Researcher: A tryptophan on a strand stands out at this site, with a phenylalanine and two arginines nearby. The target is the ferredoxin subunit of anthranilate 1,2-dioxygenase from Blastopirellula, and the binder is a nanobody, numbered sequentially.

Target: MFVPLARREDLLPHEVLFRVCGEEWIGLYQLGGQVFAIDARCPHAGALLTRGEVCDGVLSCPIHHWRFRLSDGKYLDEDAPRHDLRMFPIRVVDGQIEVDLPEA

Starting binder: QVQLQESGGGLVQPGGSLRLSCAASGDISGLVILGWYRQSPGKQRELVATIFLGIKGNHVYSVKGRFTISRENAKNAWYLQMNSLKPEDTGVYYCHALDRNDVDSWGQGTQVTVSS

Backbone model:
């Protein structure tokens, strides 16, 4: 179900928005004007990824520096797909970022 | 906003232990992260330990195995147990909370000094 989580204008360049909806912790990012929604909890130890650094579309976890490609969630430090970030489908409708979240 | 106050700091010899307490005033139902940070002389504030509060269960993380964060059930308090203390653990320790609106709350800090 698509849920409005933020206005598009609130997601500034080089910034991230953190939102909690039910059991889901969501990070909202933009790369080249395109919006991405990630599961904000690092699959390693549950750290809050929205407090990590982003460089060239790569997010580094602030705790153990695991690296993820933001465009698709791919874990980059080794060939281990089980460590990929969960990504959520998004759409922008009438200036709202809507994220497709599981129903409670 | 939640207000936080630390207690339990002090002077301890190397190899000793301390237990820090963080008391929160206000409604903690909106908090999603509880934690402890420290700031050593000449360094930036760094994470020590954290609890990620979840509906399905909590996840606990500590940077050092000698340090353990804990929370008493349904209380407005959480703790940092510090064992086998070393001089490099000297610094000001801050309790931390993050709410669901991404707002940080910080205590004013408690000094921990580990000196031979």
């Amino acid at each position: 179900m698509f849920v409005p989580l933020a206005r598009r204008e609130d997601l500034l360049p080089h910034e991230v928005l953190f939102r909690v909806c039910g059991e889901e912790w969501i990070g909202l990012y933009q790369l080249g004007g395109q919006v991405f929604a990630i599961d904000a909890r690092c699959p390693h130890a549950g750290a809050l990824l929205t407090r990590g650094e982003v460089c060239d579309g790569v997010l580094s976890c602030p705790i153990h520096h695991w690296r993820f490609r933001l465009s698709d969630g791919k874990y980059l430090d080794e060939d281990a797909p089980r460590h990929d970030l969960r990504m959520f489908p998004i759409r922008v409708v009438d200036g709202q970022i809507e994220v497709d979240l599981p129903e409670a | 906003q939640v207000q936080l106050q630390e207690s339990g700091g002090g002077l301890v010899q190397p190899g000793g232990s301390l237990r820090l307490s963080c008391a929160a005033s206000g409604d903690i139902s909106g908090l999603v992260i509880l934690g402890w940070y420290r700031q050593s002389p000449g360094k930036q504030r760094e994470l020590v330990a954290t609890i990620f509060l979840g509906i399905k269960g909590n996840h606990v993380y500590s940077v050092k195995g000698r340090f353990t964060i804990s929370r008493e059930n349904a209380k407005n308090a959480w703790y940092l147990q510090m064992n086998s203390l070393k001089p490099e653990d000297t610094g000001v320790y801050y309790c931390h909370a993050l709410d669901r609106n991404d707002v940080d709350s910080w205590g004013q800090g408690t000094q921990v000094t580990v000196s031979s």

Modeller: All structures and outcomes here are computational, decided by prediction without any assay. Initially, binder V32 and I33 lie against that tryptophan, target W25. Binder F52 covers the target loop at G46 and A47, while binder D102 and D104 form salt bridges with target R51.

Researcher: Each round mutates the parent, the best design so far. What would you expect from L to M at position 53 with K to L at position 56?

Modeller: Expect weaker binding, likely. In the parent, these CDR2 residues only graze target W25 and E23, respectively. The variant cannot be placed reliably, and neither mutation can be blamed separately.

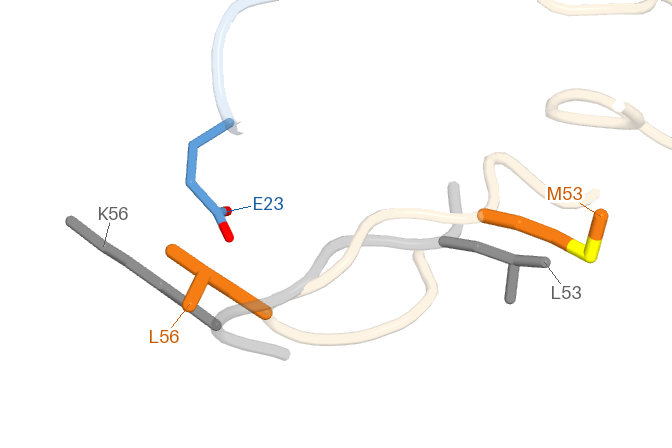
L to M at position 53 and K to L at position 56 near target E23, with old side chains gray, new ones orange and target residues blue. The close-ups each come from a single predicted structure, whose polar contacts are dashed; the text goes by what most predictions agree on, which may be fewer bonds.

Researcher: What verdict would you give F to V at position 52?

Modeller: Unfavourable; predicted binding goes down. The CDR2 phenylalanine rests against target G46 and A47. Valine may be too short to cover that loop, and no dependable pose emerges.

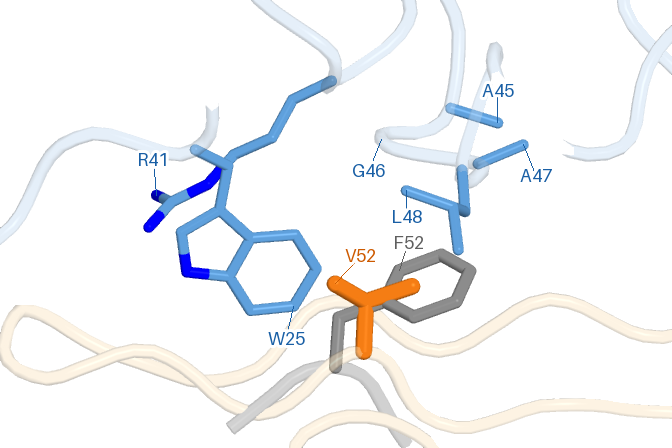
F to V at position 52, near target W25, G46 and A47.

Researcher: Does L to I at position 53 hurt?

Modeller: Yes, it hurts predicted binding, and the pose becomes uncertain. The leucine hardly reaches target W25, so contacts don't explain the loss.

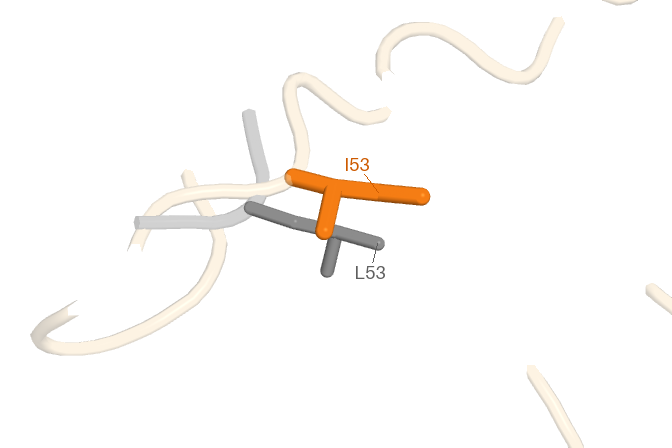
L to I at position 53, with no target residue close enough to draw.

Researcher: Would swapping the parent for K to R at position 56 plus L to Q at position 98 improve our hit?

Modeller: No, it's a large predicted setback, with no reliable pose. Binder K56 skims target E23, and L98 in CDR3 skims F18, L48 and R51. Polar glutamine may suit that largely oily patch poorly, but the mutations come together.

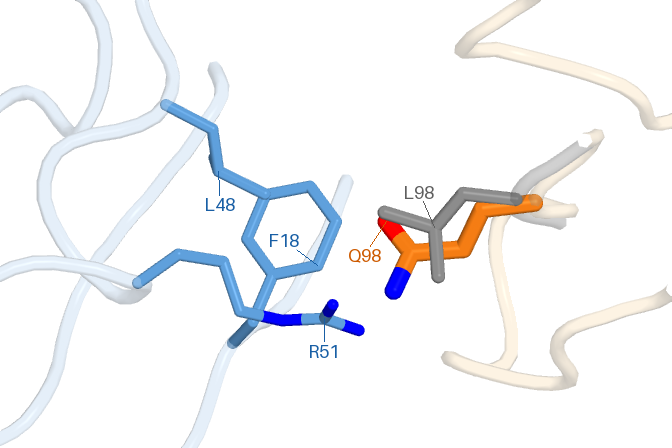
L to Q at position 98, laid onto the parent's pose near target F18, L48 and R51.

Researcher: What's the likely effect of F to D at position 52?

Modeller: Likely a large loss in predicted binding. The ring over target G46 and A47 gives way to a short, charged side chain that is probably costly to bury. The model finds no convincing placement.

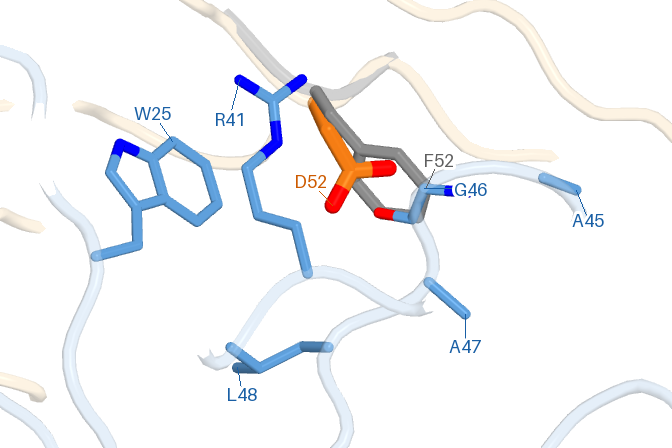
F to D at position 52, laid onto the parent's pose near target G46 and A47.

Researcher: What would you expect from F to W at position 52?

Modeller: Expect stronger binding, probably, and this becomes the parent. Tryptophan spreads across target W25, A40, R41, G46 and L48 and hydrogen bonds to the G46 backbone. A broader ring with an NH donor plausibly suits this mix of side chains and exposed backbone. Its neighbours adjust: binder V32 and I33 leave target W25, H59 meets it, and L47 picks up target A47.

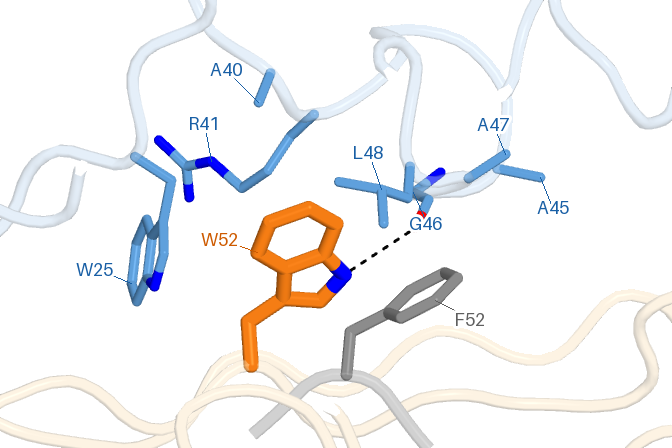
F to W at position 52, among target W25, A40, R41, G46 and L48.

Researcher: Your verdict on D to E at position 104?

Modeller: Very unfavourable; predicted binding drops sharply. The CDR3 aspartate makes a salt bridge with target R51. Glutamate keeps the charge, yet the pose becomes unreliable, which suggests that reach and geometry matter too.

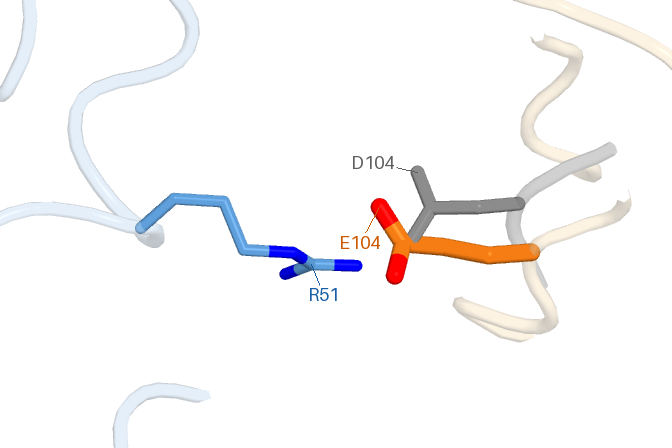
D to E at position 104, beside target R51.

Researcher: Does W to E at position 52 with G to Y at position 54 hurt?

Modeller: Yes, it badly hurts predicted binding, leaving no trustworthy pose. The broad tryptophan contact disappears, while a bulky ring replaces a glycine just within reach of target E23 and W25. Either could be responsible.

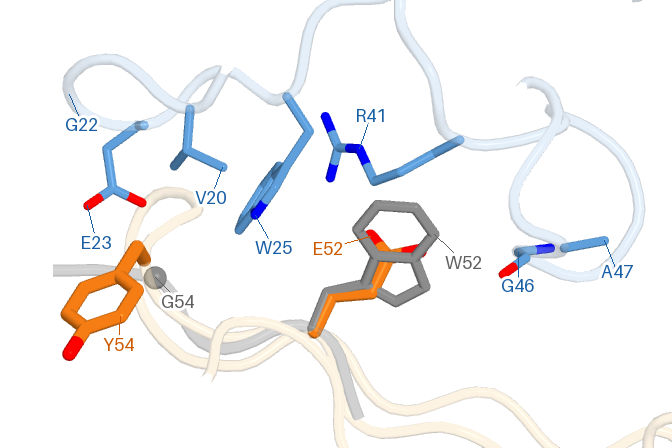
W to E at position 52 and G to Y at position 54, laid onto the parent's pose near target E23, W25 and G46.

Researcher: Would K to R at position 56 alone improve our hit?

Modeller: No, it's predicted to be a lateral change, so the parent stays. Both residues lie against target E23 and hydrogen bond to it through their own backbone, which needs no particular side-chain tip.

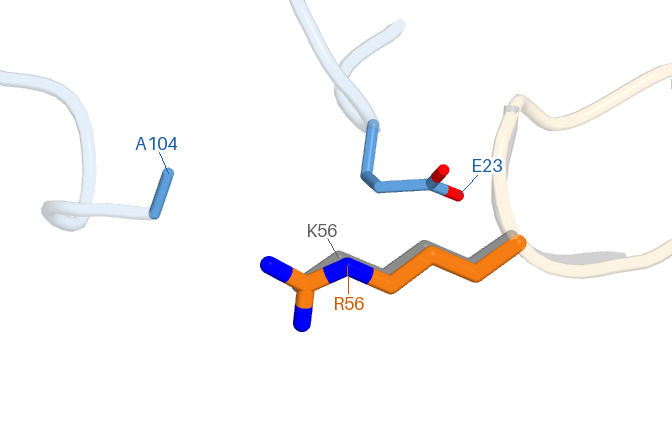
K to R at position 56, near target E23 and A104.

Researcher: What's the likely effect of V to K at position 32?

Modeller: Likely a steep loss in predicted binding. This CDR1 valine now nestles against target F18 and V20. A long, charged lysine probably fits that hydrophobic surface badly, and the model cannot settle on a pose.

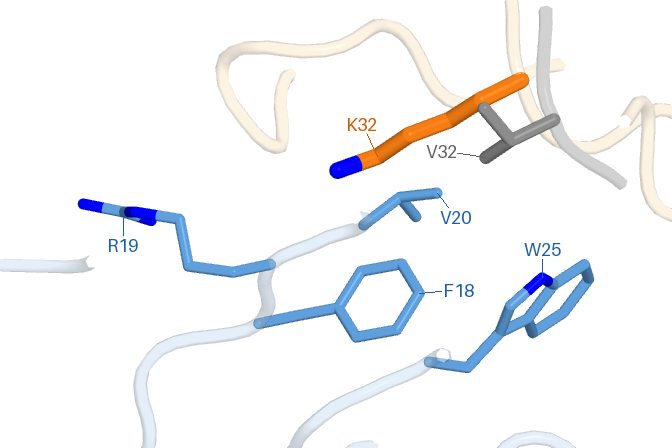
V to K at position 32, near target F18, V20 and W25.

Researcher: What would you expect from I to E at position 55 with K to R at position 56?

Modeller: Expect stronger binding, probably, and both carry forward. Position 55 still touches target G22, and both positions keep their backbone hydrogen bonds to E23. Elsewhere, binder D102 gains a backbone hydrogen bond to target R51. Arginine alone was neutral, which points to the glutamate or the combination, though the unchanged local contacts don't say why.

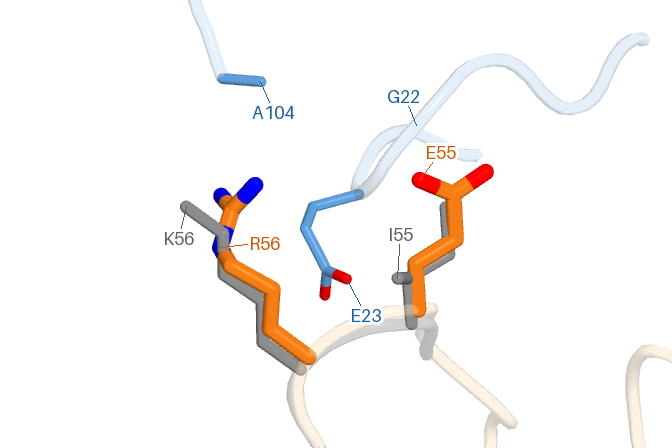
I to E at position 55 and K to R at position 56, near target G22 and E23.

Researcher: Your verdict on L to Y at position 98?

Modeller: Unfavourable; predicted binding falls a long way. Tyrosine keeps leucine's contacts with target F18 and L48 and adds R51. However, binder W52 loses target A40, and D102 loses F18. The larger ring may disturb its neighbours, so an added contact need not be a gain.

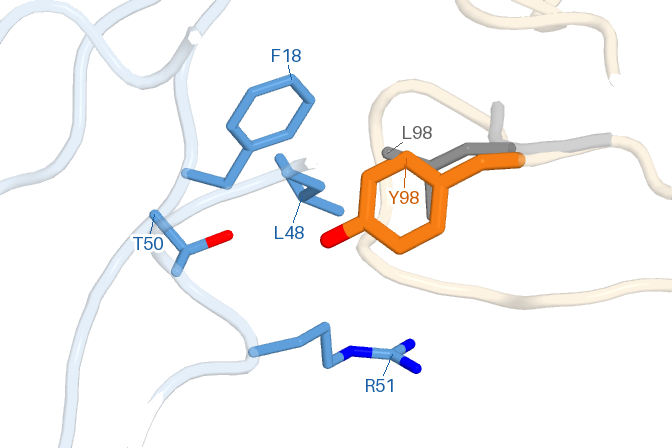
L to Y at position 98, among target F18, L48 and R51.

Researcher: Does I to L at position 33 hurt?

Modeller: No, it helps predicted binding and gives us a new parent. Either side chain touches target L48, but now binder T50 hydrogen bonds to the target G46 backbone and W52 reaches F18. Moving the branch point in this CDR1 residue may let the surrounding surface seat better.

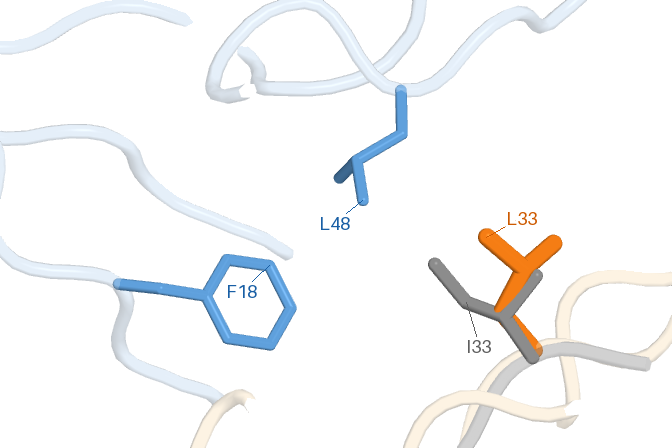
I to L at position 33, near target F18 and L48.

Researcher: Would L to I at position 53 improve this parent?

Modeller: No, the prediction is a lateral change, and leucine stays. Both merely brush target W25. The same mutation hurt the starting design, so tolerance here seems to depend on the rest of the interface.

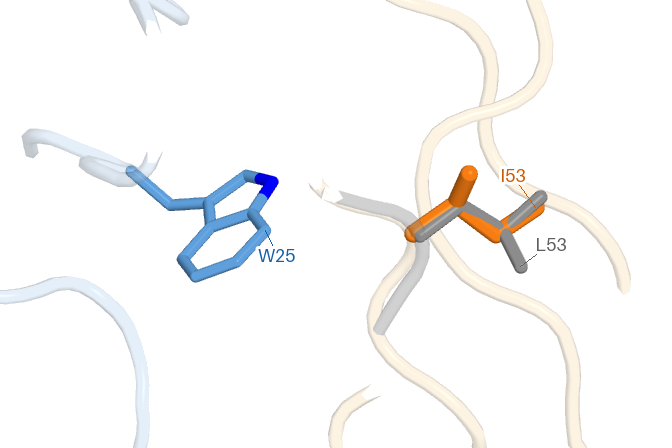
L to I at position 53, near target W25.

Researcher: What's the likely effect of W to F at position 52?

Modeller: Likely a large loss in predicted binding. Phenylalanine retains target W25, R41 and G46 but gives up F18, A40, L48 and the hydrogen bond. Binder L33 and L98 also lose target L48, suggesting that tryptophan supports the whole cluster.

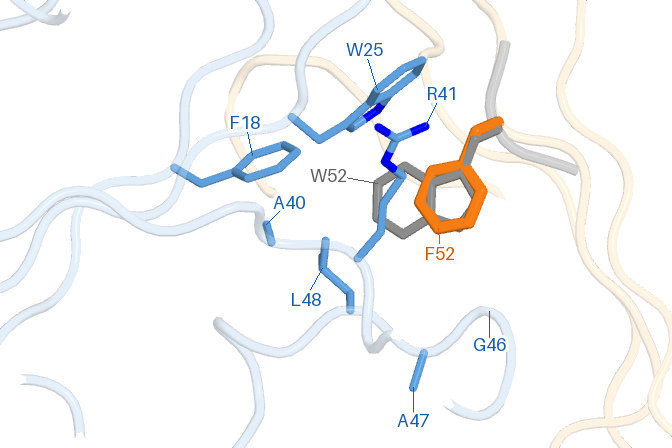
W to F at position 52, among target F18, W25, G46 and L48.

Researcher: What would you expect from L to E at position 33 with R to G at position 56?

Modeller: Expect much weaker binding, likely, with no credible pose. A charge replaces the leucine touching target L48, and glycine removes the side chain lying along target E23. Both are plausible costs that this round cannot separate.

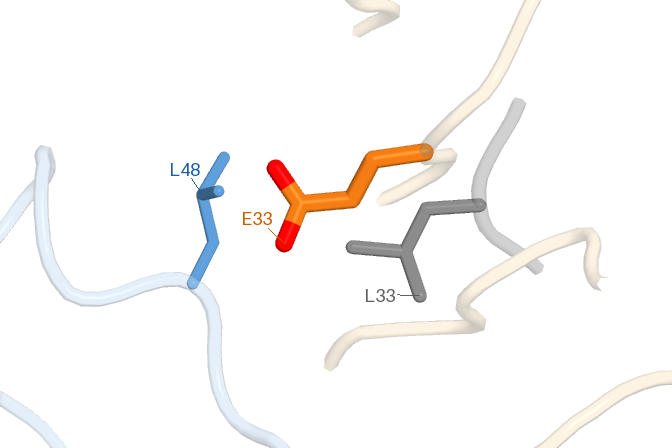
L to E at position 33, beside target L48.

Researcher: Your verdict on W to Q at position 52?

Modeller: Unfavourable; predicted binding goes down, though less than with phenylalanine. In a shifted pose, glutamine touches target W25, A47 and L48 and hydrogen bonds to the G46 and L48 backbones. Binder V32 loses target V20, and L47 loses A47 and I63. Hydrogen bonding may partly compensate for the missing ring.

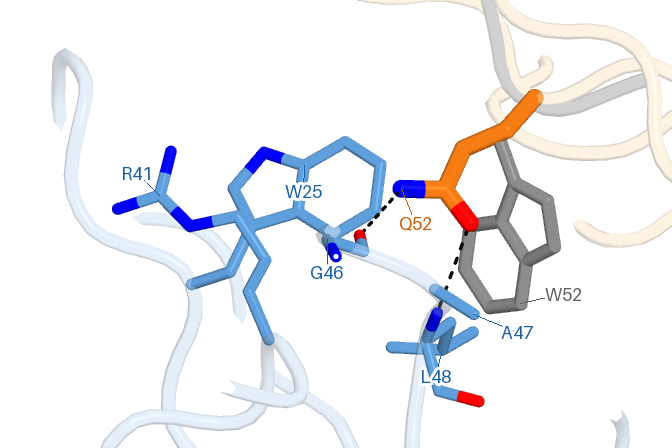
W to Q at position 52, with the parent laid onto the new pose near target W25, G46 and L48.

Researcher: Does W to Q at position 52 with L to W at position 98 hurt?

Modeller: Yes, it severely hurts predicted binding. The binder docks differently, with Q52 leaving the target G46 loop for F18 and R19. W98 holds no consistent contact, where leucine touched target F18 and L48. Glutamine alone cost less, so bulk at position 98 probably adds to the damage.

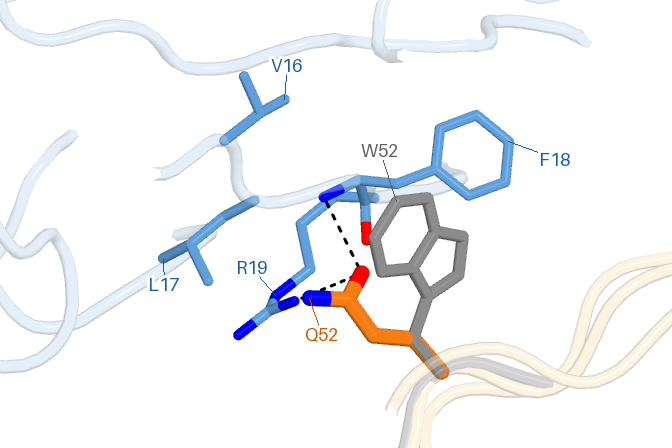
W to Q at position 52, with the parent laid onto the new pose near target F18 and R19.

Researcher: Would swapping the parent for W to L at position 52 improve our hit?

Modeller: No, it's a major predicted setback, and the pose is unresolved. Leucine has neither tryptophan's breadth nor a side-chain donor for target G46, so hydrophobicity alone seems insufficient.

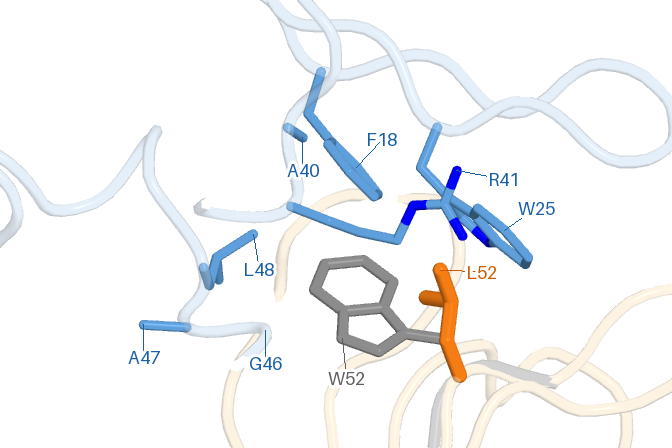
W to L at position 52, laid onto the parent's pose near target W25, G46 and L48.

Researcher: Which design comes out best overall?

Modeller: The one carrying I to L at position 33, F to W at position 52, I to E at position 55 and K to R at position 56. It has a confident modelled interface and far better predicted binding than the start.

Final binder: QVQLQESGGGLVQPGGSLRLSCAASGDISGLVLLGWYRQSPGKQRELVATIWLGERGNHVYSVKGRFTISRENAKNAWYLQMNSLKPEDTGVYYCHALDRNDVDSWGQGTQVTVSS

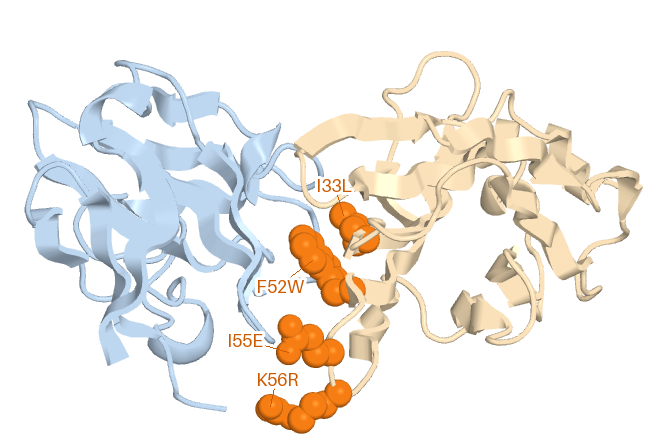
The final complex, with the target pale blue, the binder pale orange and side chains that differ from the start as orange spheres.

Researcher: So what does this target want from a binder?

Modeller: Above all, the predictions favour tryptophan at binder position 52, spanning target F18, W25 and L48 while hydrogen bonding to the G46 backbone. Around it they favour modest aliphatic side chains: V32 against target F18 and V20, L33 against L48, and L98 against F18 and L48.

At the edges, the preferred design pairs binder D102 and D104 with target R51, and holds target E23 through the backbone of E55 and R56. Framework L47 and Y61 cover the target loop around A45, though neither is varied.

The predictions argue against smaller residues at position 52, lysine at 32, large rings at 98 and lengthening the aspartate at 104.